# Reading a Binder Against an Arginine-Rich Surface

## The surface the binder covers

What does a binder meet when it settles on this target? Mostly positive charge. The target is a YlxR family protein from a Deltaproteobacteria bacterium, and the covered face is made of strands and loops studded with arginine, with a few lysines, prolines and small polar residues between them. The binder is a small protein of 75 residues folded into four helices. The structures and binding effects described here are computed, not measured: plausible as they are, they remain predictions.

Target sequence: MTRGARAGRTKPSEPQRRCVGCRKVRPRRELLRLVAENGETAPGLGRPGRGCWICRDEGCAREALKRREIPRALKGKAAAPTLDRLLGWMDLGSLDADGGSRLKS

Starting binder sequence: MKREEAEKIIEEFVYYYYYGDPEKQIDIFEDQAEKMPAEEGEEILDLAYEYYLNKDPEENELIKEEMKELLLKLP

Backbone model:
């Protein structure tokens, strides 16, 4: 892949963000973005404002909730989600807005 | 925003890079991204993480220049 218009520097092949669960920096596309909305945590793909990022992984969800990392990252502007809601947003147990998740029997 | 303000923001970001407080380092640009349109906000965060991951001083100076350019475009 050719480098962009930024002459003379190496850049990563894709954007990186830190997971609030495991604290590793990973490609953004592997992570779910969370934001504060009306005092609650919500999925934040494409939304402006402060956010945090978490792997789509139950272990990261449990660790982040246990350590209260989501309200901390959102500066107290949102209550932490329940585990069930968070797993649902990770596509680990409920329908979401992705293009292939609407399976009809 | 004004050049002096942008330079102060960059200086604070660099301070936390050297003193090893990565939560405060990124938080500075989460604050700025909150004030931006979503696309620009993602771009400034991309640059902040590139700075955080990078070990080359020459590259870091280029990244800082790009961050400053984005900040200067804000109203």
């Amino acid at each position: 892949m050719t480098r962009g218009a930024r002459a003379g520097r190496t850049k990563p092949s894709e954007p990186q963000r830190r997971c609030v669960g495991c604290r590793k920096v990973r490609p953004r596309r592997e992570l779910l973005r969370l934001v504060a909305e009306n005092g609650e945590t919500a999925p934040g793909l494409g939304r402006p404002g402060r956010g945090c990022w978490i792997c789509r992984d139950e272990g990261c969800a449990r660790e982040a909730l246990k350590r209260r990392e989501i309200p901390r990252a959102l500066k107290g502007k949102a209550a932490a989600p329940t585990l069930d809601r968070l797993l649902g947003w990770m596509d680990l147990g409920s329908l979401d807005a992705d293009g292939g998740s609407r399976l009809k029997s | 925003m004004k050049r002096e303000e942008a330079e102060k923001i960059i200086e604070e970001f660099v301070y936390y890079y050297y003193y090893g407080d990565p939560e405060k380092q990124i938080d500075i640009f989460e604050d700025q991204a909150e004030k931006m349109p979503a696309e620009e906000g993602e771009e400034i965060l991309d640059l902040a993480y590139e700075y955080y991951l990078n070990k080359d001083p020459e590259e870091n100076e280029l990244i800082k220049e790009e961050m400053k350019e984005l900040l200067l475009k804000l109203p």

How does the starting binder meet this face? Helix 2 brings Glu23 to the target's Arg23, and Asp27 and Asp31 to the target's Arg50. Helix 3 crosses the strands, with Glu42 and Asp46 paired to arginines, and Tyr49 and Leu53 resting on the target's Gln16 and Val25. Helix 4 sends Glu59 and Glu66 towards the target's Arg9. Each step below makes one edit to the current lead, which at first is this starting design.

## Helix 1, the strand contact and the Arg50 loop

Could you kindly advise me whether Tyr18 to Asp, on the binder's helix 1, weakens or strengthens the grip on the target?

Result: Neither; the predicted grip is essentially unchanged, and the current lead stays as it was. Tyr18 has no lasting contact with the target, and Asp18 has none either. With nothing at the interface to gain or lose, a flat outcome is unsurprising.

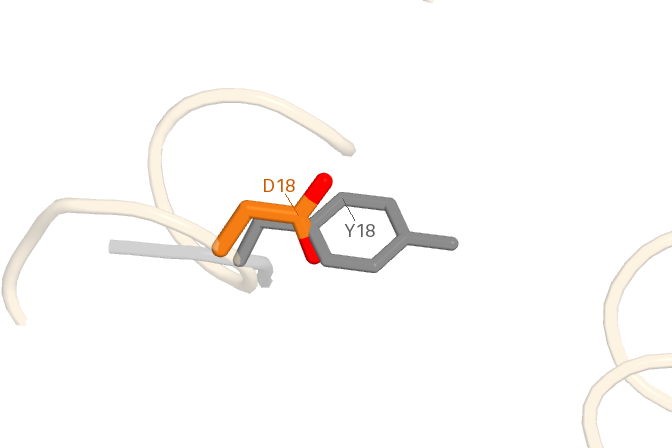
Close-up of Tyr18 to Asp, with the old side chain in gray and the new one in orange; no target residue is close enough to be drawn in blue. Only one of the repeated predictions is pictured each time, with dashes for its possible hydrogen bonds; the discussion ignores those that don't recur across predictions.

Now to helix 3, where Leu53 lies against the strands. I would appreciate it if you could let me know whether the Leu53 to Met substitution tends to improve or spoil binding to the target.

Result: It seems to do neither in the prediction, and the lead is kept. Leu53 rests on the target's Gln16 and Val25, and Met53 rests on the same two residues. Both side chains are nonpolar and similar in size, which probably explains why one can stand in for the other.

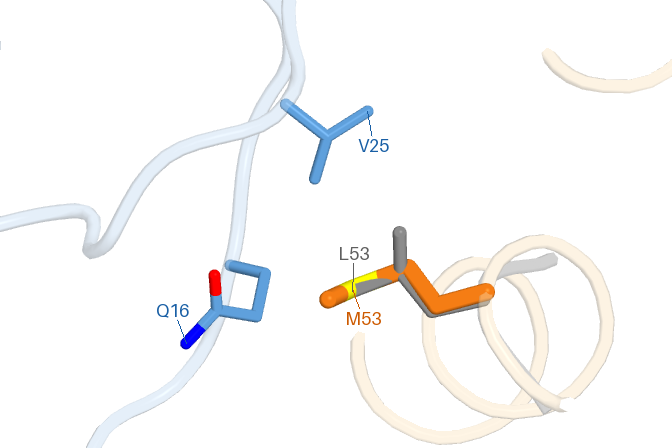
Close-up of Leu53 to Met, with the target's Gln16 and Val25.

Does Glu30 to Asp, on helix 2, confer improved recognition of the target?

Result: No; predicted recognition is unaffected, and the lead does not change. Glu30 only grazes the target's Arg50 and Gly51, while Asp30 only grazes Arg50. The edit keeps the negative charge and shortens the side chain, so it likely disturbs little at a contact that was slight to begin with.

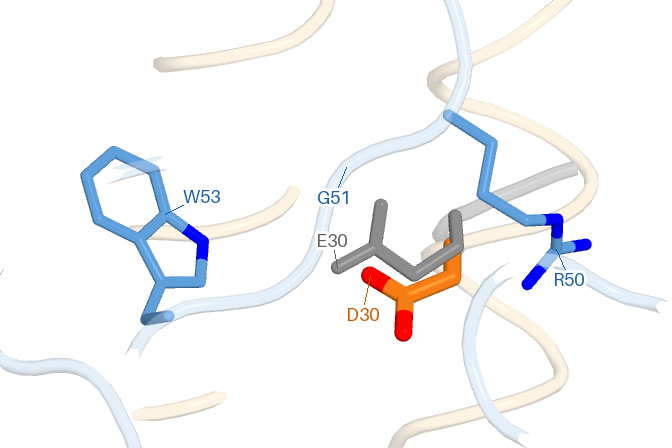
Close-up of Glu30 to Asp, with the target's Arg50, Gly51 and Trp53.

## Helix 4 and the Arg9 loop

Leu62 sits on helix 4, at the margin of the contact with the target's Arg9. Does the Leu62 to Met variant still hold onto the target as well as before?

Result: Yes, just as well, by the prediction, and the lead stands. Leucine brushes Arg9 lightly; methionine lies more fully against Arg9 and also reaches the target's Arg3. The extra contact brings no predicted benefit, a reminder that more touching is not always tighter binding.

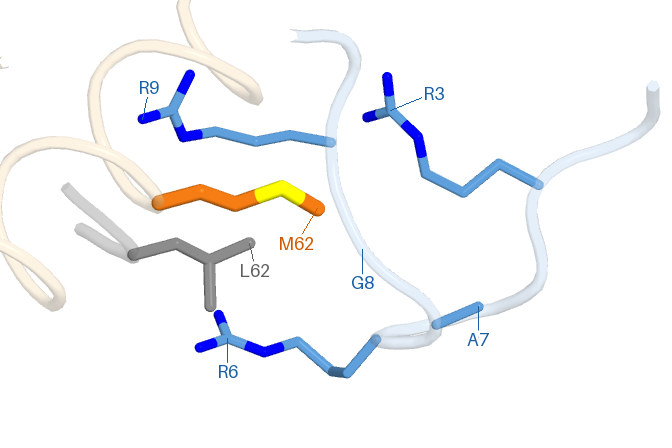
Close-up of Leu62 to Met, with the target's Arg3, Arg6, Ala7, Gly8 and Arg9.

How would you characterise the impact of Leu47 to Tyr, on helix 3, on the bound state?

Result: The bound state is unaltered in the prediction, and the lead remains in place. Leu47 has only a faint contact with the target's Arg9, and Tyr47 has no lasting one. Elsewhere, the binder's Ala38 now rests on the target's Pro48, Glu42 gains a salt bridge with Arg33, and Asp46 gains one with Arg28. These gains do not show up as a better outcome, and the contacts alone do not say why.

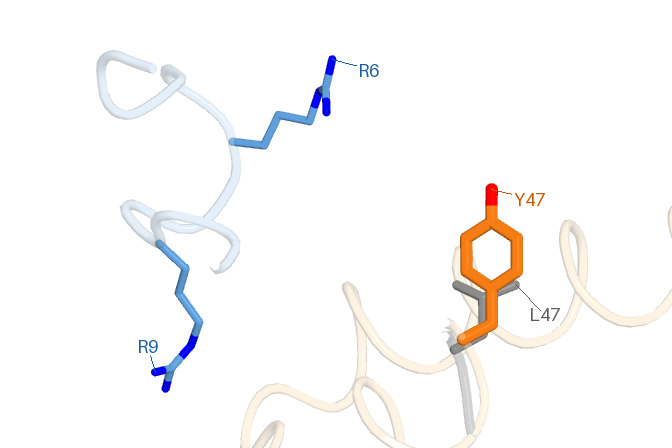
Close-up of Leu47 to Tyr, with the target's Arg6 and Arg9.

Glu59, back on helix 4, holds the target's Arg9 through a salt bridge and by lying against it. Does the Glu59 to Asp variant show enhanced affinity over the current lead?

Result: No, the predicted affinity is comparable, and the lead is retained. Asp59 loses the hold on Arg9 and merely grazes the target's Thr10. Aspartate carries the same charge on a shorter side chain, which may be why it falls short of Arg9. The loss seems to be tolerated here.

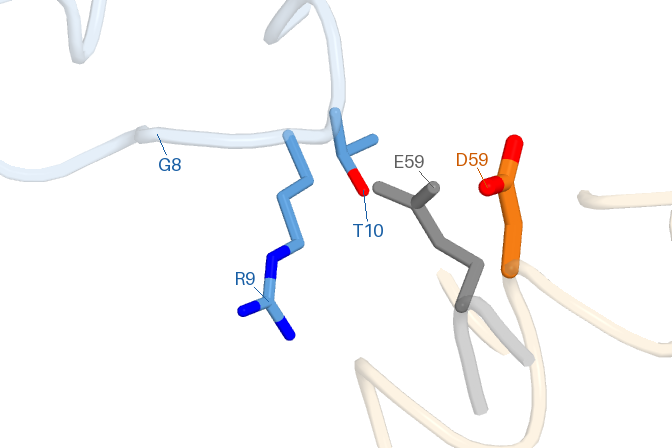
Close-up of Glu59 to Asp, with the target's Gly8, Arg9 and Thr10.

## Asp27 on helix 2, and the ends of helix 3

Asp27 forms salt bridges with two of the target's basic residues, Arg50 and Lys75. Could you kindly advise me whether Asp27 to Lys weakens or strengthens the grip of this binder?

Result: It weakens it, and by a wide margin in the prediction, so the edit is dropped. The model no longer settles on a clear placement for the variant, so no new contacts can be read with trust. A likely reason is charge: lysine is positive, and it would face two positive residues where aspartate had paired with them.

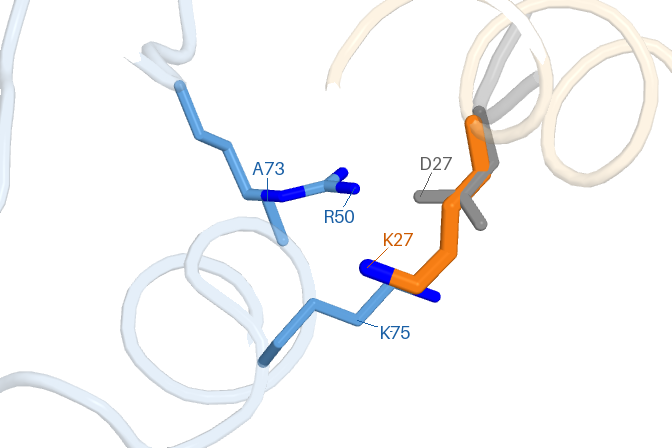
Close-up of Asp27 to Lys, with the variant laid onto the earlier design's pose and the target's Arg50, Ala73 and Lys75 drawn.

Glu50, on helix 3, makes a salt bridge with the target's Arg9 and rests on Pro12. Does the Glu50 to Lys substitution tend to improve or spoil binding?

Result: It tends to improve it, a plain gain in the prediction, and the version with Lys50 becomes the current lead. Lys50 gives up the salt bridge and lies against the target's Ser13 instead. On helix 4, Glu66 gains a hydrogen bond to Thr10, while Glu59 no longer lies against Arg9. By charge alone, one would have expected glutamate to suit this basic surface better, so the contacts do not fully explain the gain.

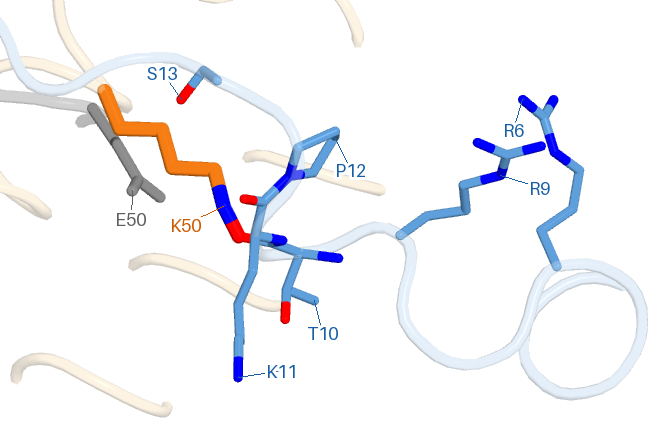
Close-up of Glu50 to Lys, with the target's Arg6, Arg9, Thr10, Lys11, Pro12 and Ser13.

Ala38, on the same helix, rests on the target's Pro48. Does Ala38 to Val confer improved recognition of the target?

Result: No; predicted recognition is unaffected, and the lead with Lys50 stays. Val38 rests on Pro48 just as Ala38 does. Glu66 also gains a hydrogen bond from its side chain to the backbone of Thr10, without a visible benefit. Both residues at position 38 are small and nonpolar, so the contact with proline probably changes little.

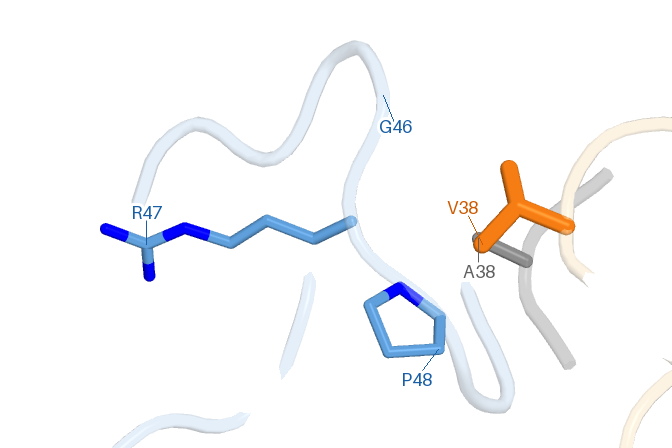
Close-up of Ala38 to Val, with the target's Gly46, Arg47 and Pro48.

## Helix 3 across the strands

We return to Leu53, which lies against the target's Gln16 and Val25. Does the Leu53 to Phe variant still hold onto the target as well as before?

Result: No, it is predicted to hold on less well, and the lead is unchanged. The model finds no dependable placement for this variant, so its contacts cannot be listed. Methionine was accepted at this position earlier, so a nonpolar side chain is not the problem; the bulk of the aromatic ring may be.

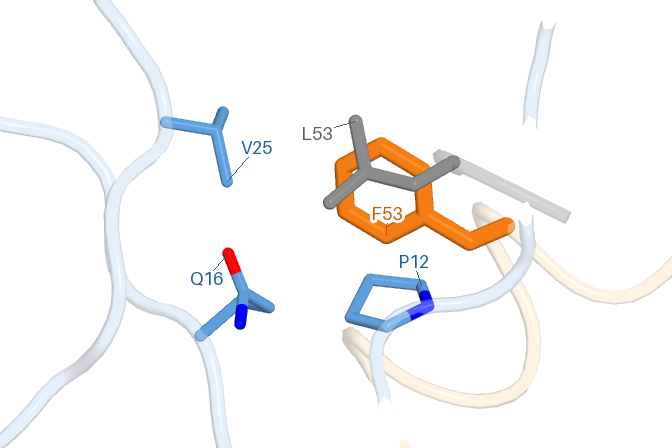
Close-up of Leu53 to Phe, with the target's Pro12, Gln16 and Val25.

Next to it is Tyr52, which rests on the target's Val25. How would you characterise the impact of Tyr52 to Glu on the bound state?

Result: The bound state is stabilised in the prediction, again a plain gain, and the current lead now carries both Lys50 and Glu52. Glu52 leaves Val25 and forms a salt bridge with the target's Arg18. Glu66 also gains a hydrogen bond to the backbone of Thr10. The likely reason is that a negative side chain finds a positive partner here, which tyrosine could not offer.

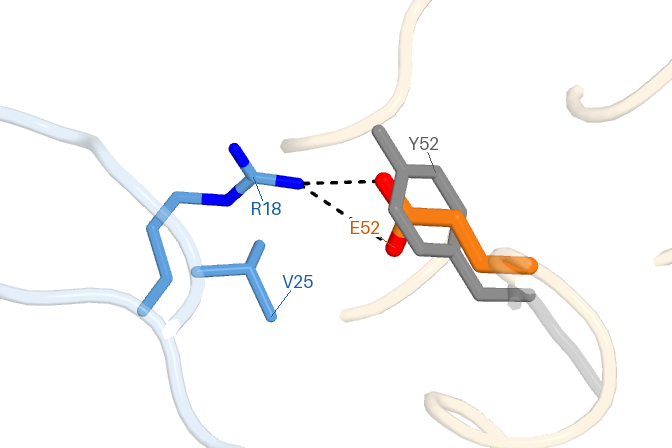
Close-up of Tyr52 to Glu, with the target's Arg18 and Val25.

Leu45 sits one turn of the helix or so before these residues and has only a light contact with the target's Arg17. Does the Leu45 to Asp variant show enhanced affinity over the current lead?

Result: No, the predicted affinity is diminished, and by a large amount, so the lead is kept. The variant has no placement the model can be sure of. An acid near an arginine might have been expected to help, so the old contact does not explain the drop.

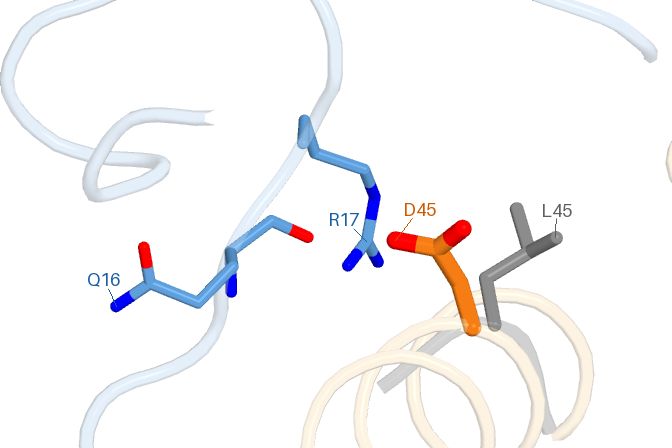
Close-up of Leu45 to Asp, with the variant laid onto the earlier design's pose and the target's Gln16 and Arg17 drawn.

## The Thr10 loop and the neighbourhood of Arg17

Glu66, on helix 4, is now well engaged: it lies against the target's Arg9 and Thr10 and forms hydrogen bonds to both the side chain and the backbone of Thr10. Could you kindly advise me whether Glu66 to Lys weakens or strengthens the grip?

Result: It weakens it, plainly, in the prediction, and the edit is not carried forward. Lys66 keeps no lasting contact with the target. Its neighbours suffer too: Lys50 loses its hydrogen bonds to Thr10 and to the backbone of Lys11, and Glu59 no longer rests on Thr10. Placing a positive charge near Arg9 probably pushes the two apart.

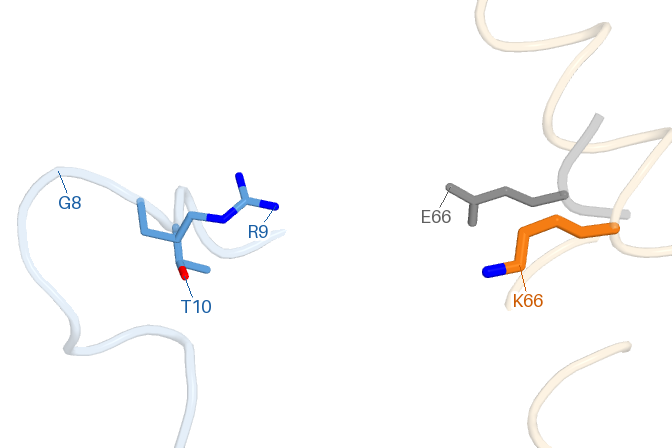
Close-up of Glu66 to Lys, with the target's Gly8, Arg9 and Thr10.

What if position 45 takes a large aromatic residue? Please let me know whether the Leu45 to Tyr substitution tends to improve or spoil binding to the target.

Result: It tends to spoil it, and the predicted loss is large; the lead holds. Once more the model offers no trustworthy placement. Leu45 only brushes Arg17, so the lost contact is too small to account for the result. Aspartate and tyrosine differ greatly in size and charge, yet both fare badly here.

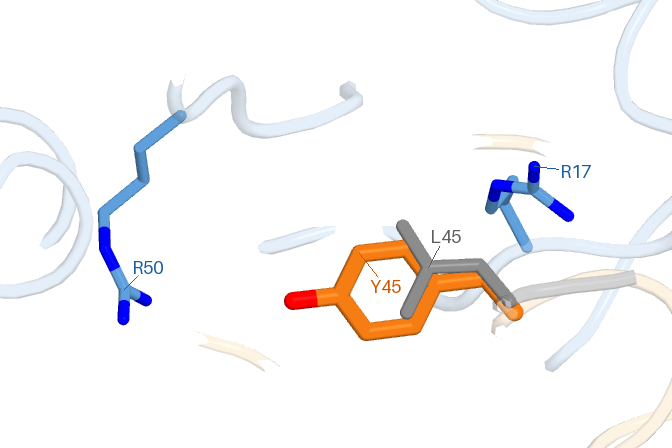
Close-up of Leu45 to Tyr, with the variant laid onto the earlier design's pose and the target's Arg17 and Arg50 drawn.

Does Leu62 to Ile, on helix 4, confer improved recognition of the target?

Result: No; recognition is predicted to be unaffected, and the lead remains. Leu62 grazes the target's Arg9 and Thr10, and Ile62 lies more firmly against both. Lys50 now also rests on Thr10, and Glu59 gains a hydrogen bond to it, while Ile63 loses its own contact there. The edit swaps one nonpolar residue for another of the same size, which fits a flat outcome.

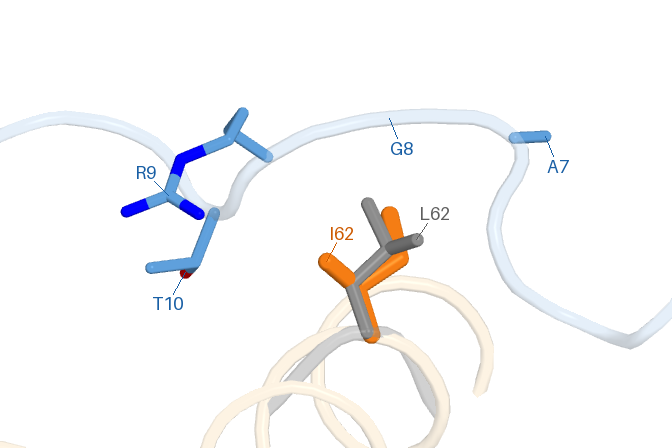
Close-up of Leu62 to Ile, with the target's Ala7, Gly8, Arg9 and Thr10.

## The salt bridges of Glu23 and Glu42

The binder's Glu23, on helix 2, pairs with the target's Arg23. Does the Glu23 to Ser variant still hold onto the target as well as before?

Result: No, it is predicted to hold on less well, a plain loss, and the lead is kept. Ser23 has no lasting contact with the target. Leu62 gains a contact with Thr10, but this does not make up the difference. Serine has no charge to offer the arginine, and that is the probable cause.

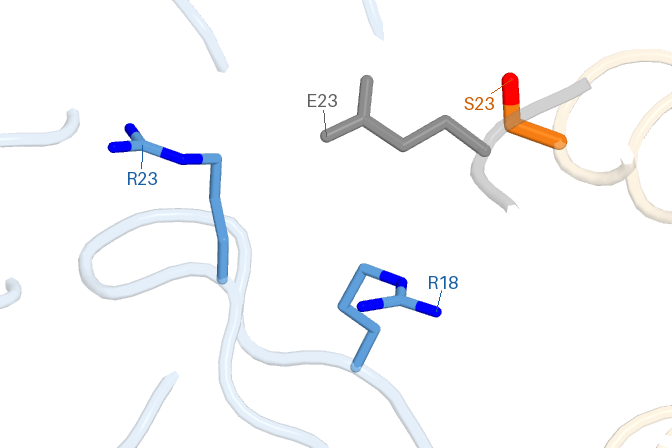
Close-up of Glu23 to Ser, with the target's Arg18 and Arg23.

Glu42, on helix 3, is the busiest acid of all: its side chain forms salt bridges with the target's Arg17, Arg28 and Arg33, and its backbone forms a hydrogen bond to Arg17. How would you characterise the impact of Glu42 to Asn on the bound state?

Result: The bound state is strongly destabilised in the prediction, and the edit is set aside. The model cannot place the variant clearly. Asparagine is polar but uncharged, so it cannot form salt bridges with the three arginines, which likely matters most here.

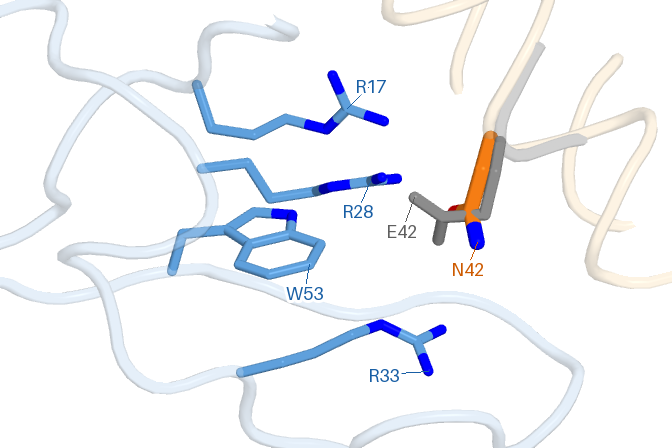
Close-up of Glu42 to Asn, with the variant laid onto the earlier design's pose and the target's Arg17, Arg28, Arg33 and Trp53 drawn.

## Phe29 on helix 2 and Leu45 on helix 3

Phe29 belongs to helix 2 but has no lasting contact with the target. Does the Phe29 to Met variant show enhanced affinity over the current lead?

Result: Yes, enhanced, and by a large amount in the prediction; the current lead now carries Met29, Lys50 and Glu52. Met29 does not hold the target either, and no other contact is seen to change. The contacts therefore do not explain the gain. An effect within the binder itself is possible, but nothing here shows it.

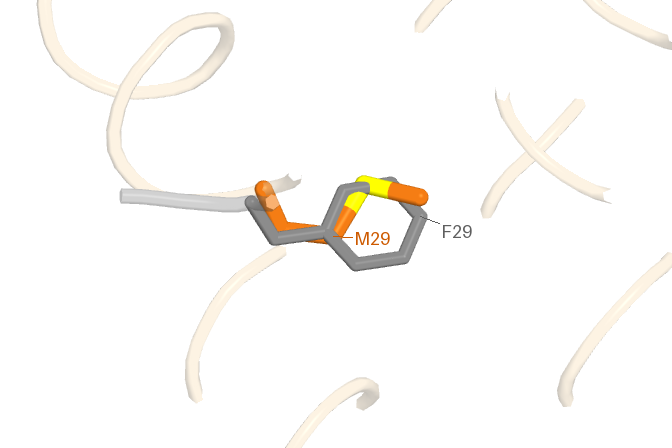
Close-up of Phe29 to Met; no target residue is close enough to be drawn.

And position 45 with a flexible, nonpolar residue? Could you kindly advise me whether Leu45 to Met weakens or strengthens the grip?

Result: Neither; the predicted grip is essentially unchanged, and the lead stays as it was. Met45 brushes the target's Arg17 as lightly as Leu45 does. Nearby, Glu42 now lies against Arg28 but loses its salt bridge with Arg17. Methionine resembles leucine in polarity and size, which may be why it is accepted where aspartate and tyrosine are not.

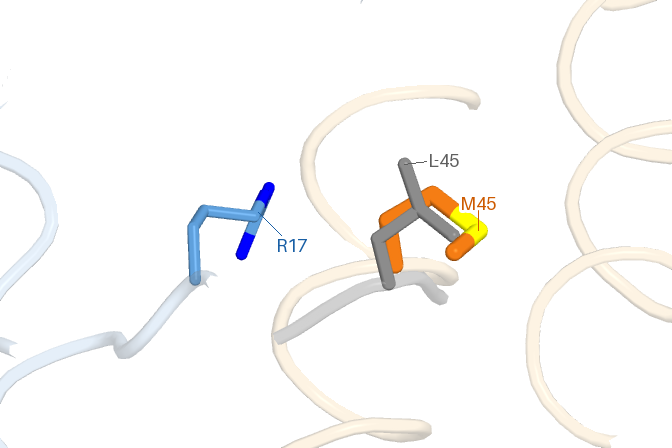
Close-up of Leu45 to Met, with the target's Arg17.

## The best design and what this target wants from a binder

Which design comes out on top? It is the starting binder with three edits, Glu50 to Lys, Tyr52 to Glu and Phe29 to Met, and it is predicted to bind far better than the start.

Final binder sequence: MKREEAEKIIEEFVYYYYYGDPEKQIDIMEDQAEKMPAEEGEEILDLAYKYELNKDPEENELIKEEMKELLLKLP

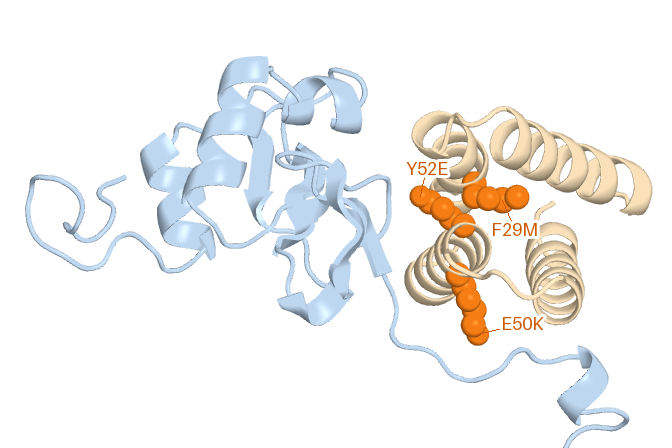
The whole final complex, with the target in pale blue, the binder in pale orange, and the side chains that differ from the start as orange spheres.

What, then, do the predictions favor? First, acids placed opposite the target's arginines. Glu42 is the clearest case, meeting Arg17, Arg28 and Arg33, and it does not tolerate a neutral asparagine. Asp27, facing Arg50 and Lys75, should not become lysine, and Glu23, facing Arg23, should not become serine. Glu66, beside Arg9 and Thr10, should not become lysine. Glutamate at position 52, facing Arg18, is favored over tyrosine. Asp31, Glu34 and Asp46 also pair with arginines in the final design, but no edit tests them.

Is more negative charge always better? No. Position 50 favors lysine over glutamate even though the glutamate had a salt bridge, and in the final design Lys50 forms hydrogen bonds to Thr10 and the backbone of Lys11. Position 59 accepts aspartate in place of glutamate, at least in the starting design. Charge should be judged site by site.

Where does the binder need nonpolar side chains? Position 53, against Gln16 and Val25, accepts leucine or methionine but not phenylalanine. Position 45 accepts leucine or methionine, while aspartate and tyrosine are both predicted to be costly, for reasons the contacts leave open. Position 38, on Pro48, takes alanine or valine, and position 62 takes leucine, methionine or isoleucine, with little to choose between them. Tyr49, which rests on the strands and bonds to the backbone of Arg18, is kept throughout but never tested.

And away from the interface? Position 18 seems indifferent to its edit, yet position 29 favors methionine over phenylalanine by a large margin without touching the target. So the predictions favor keeping the acids that face arginines, avoiding positive charge at positions 27 and 66, avoiding a bulky ring at positions 45 and 53, and not dismissing a residue merely because it makes no contact.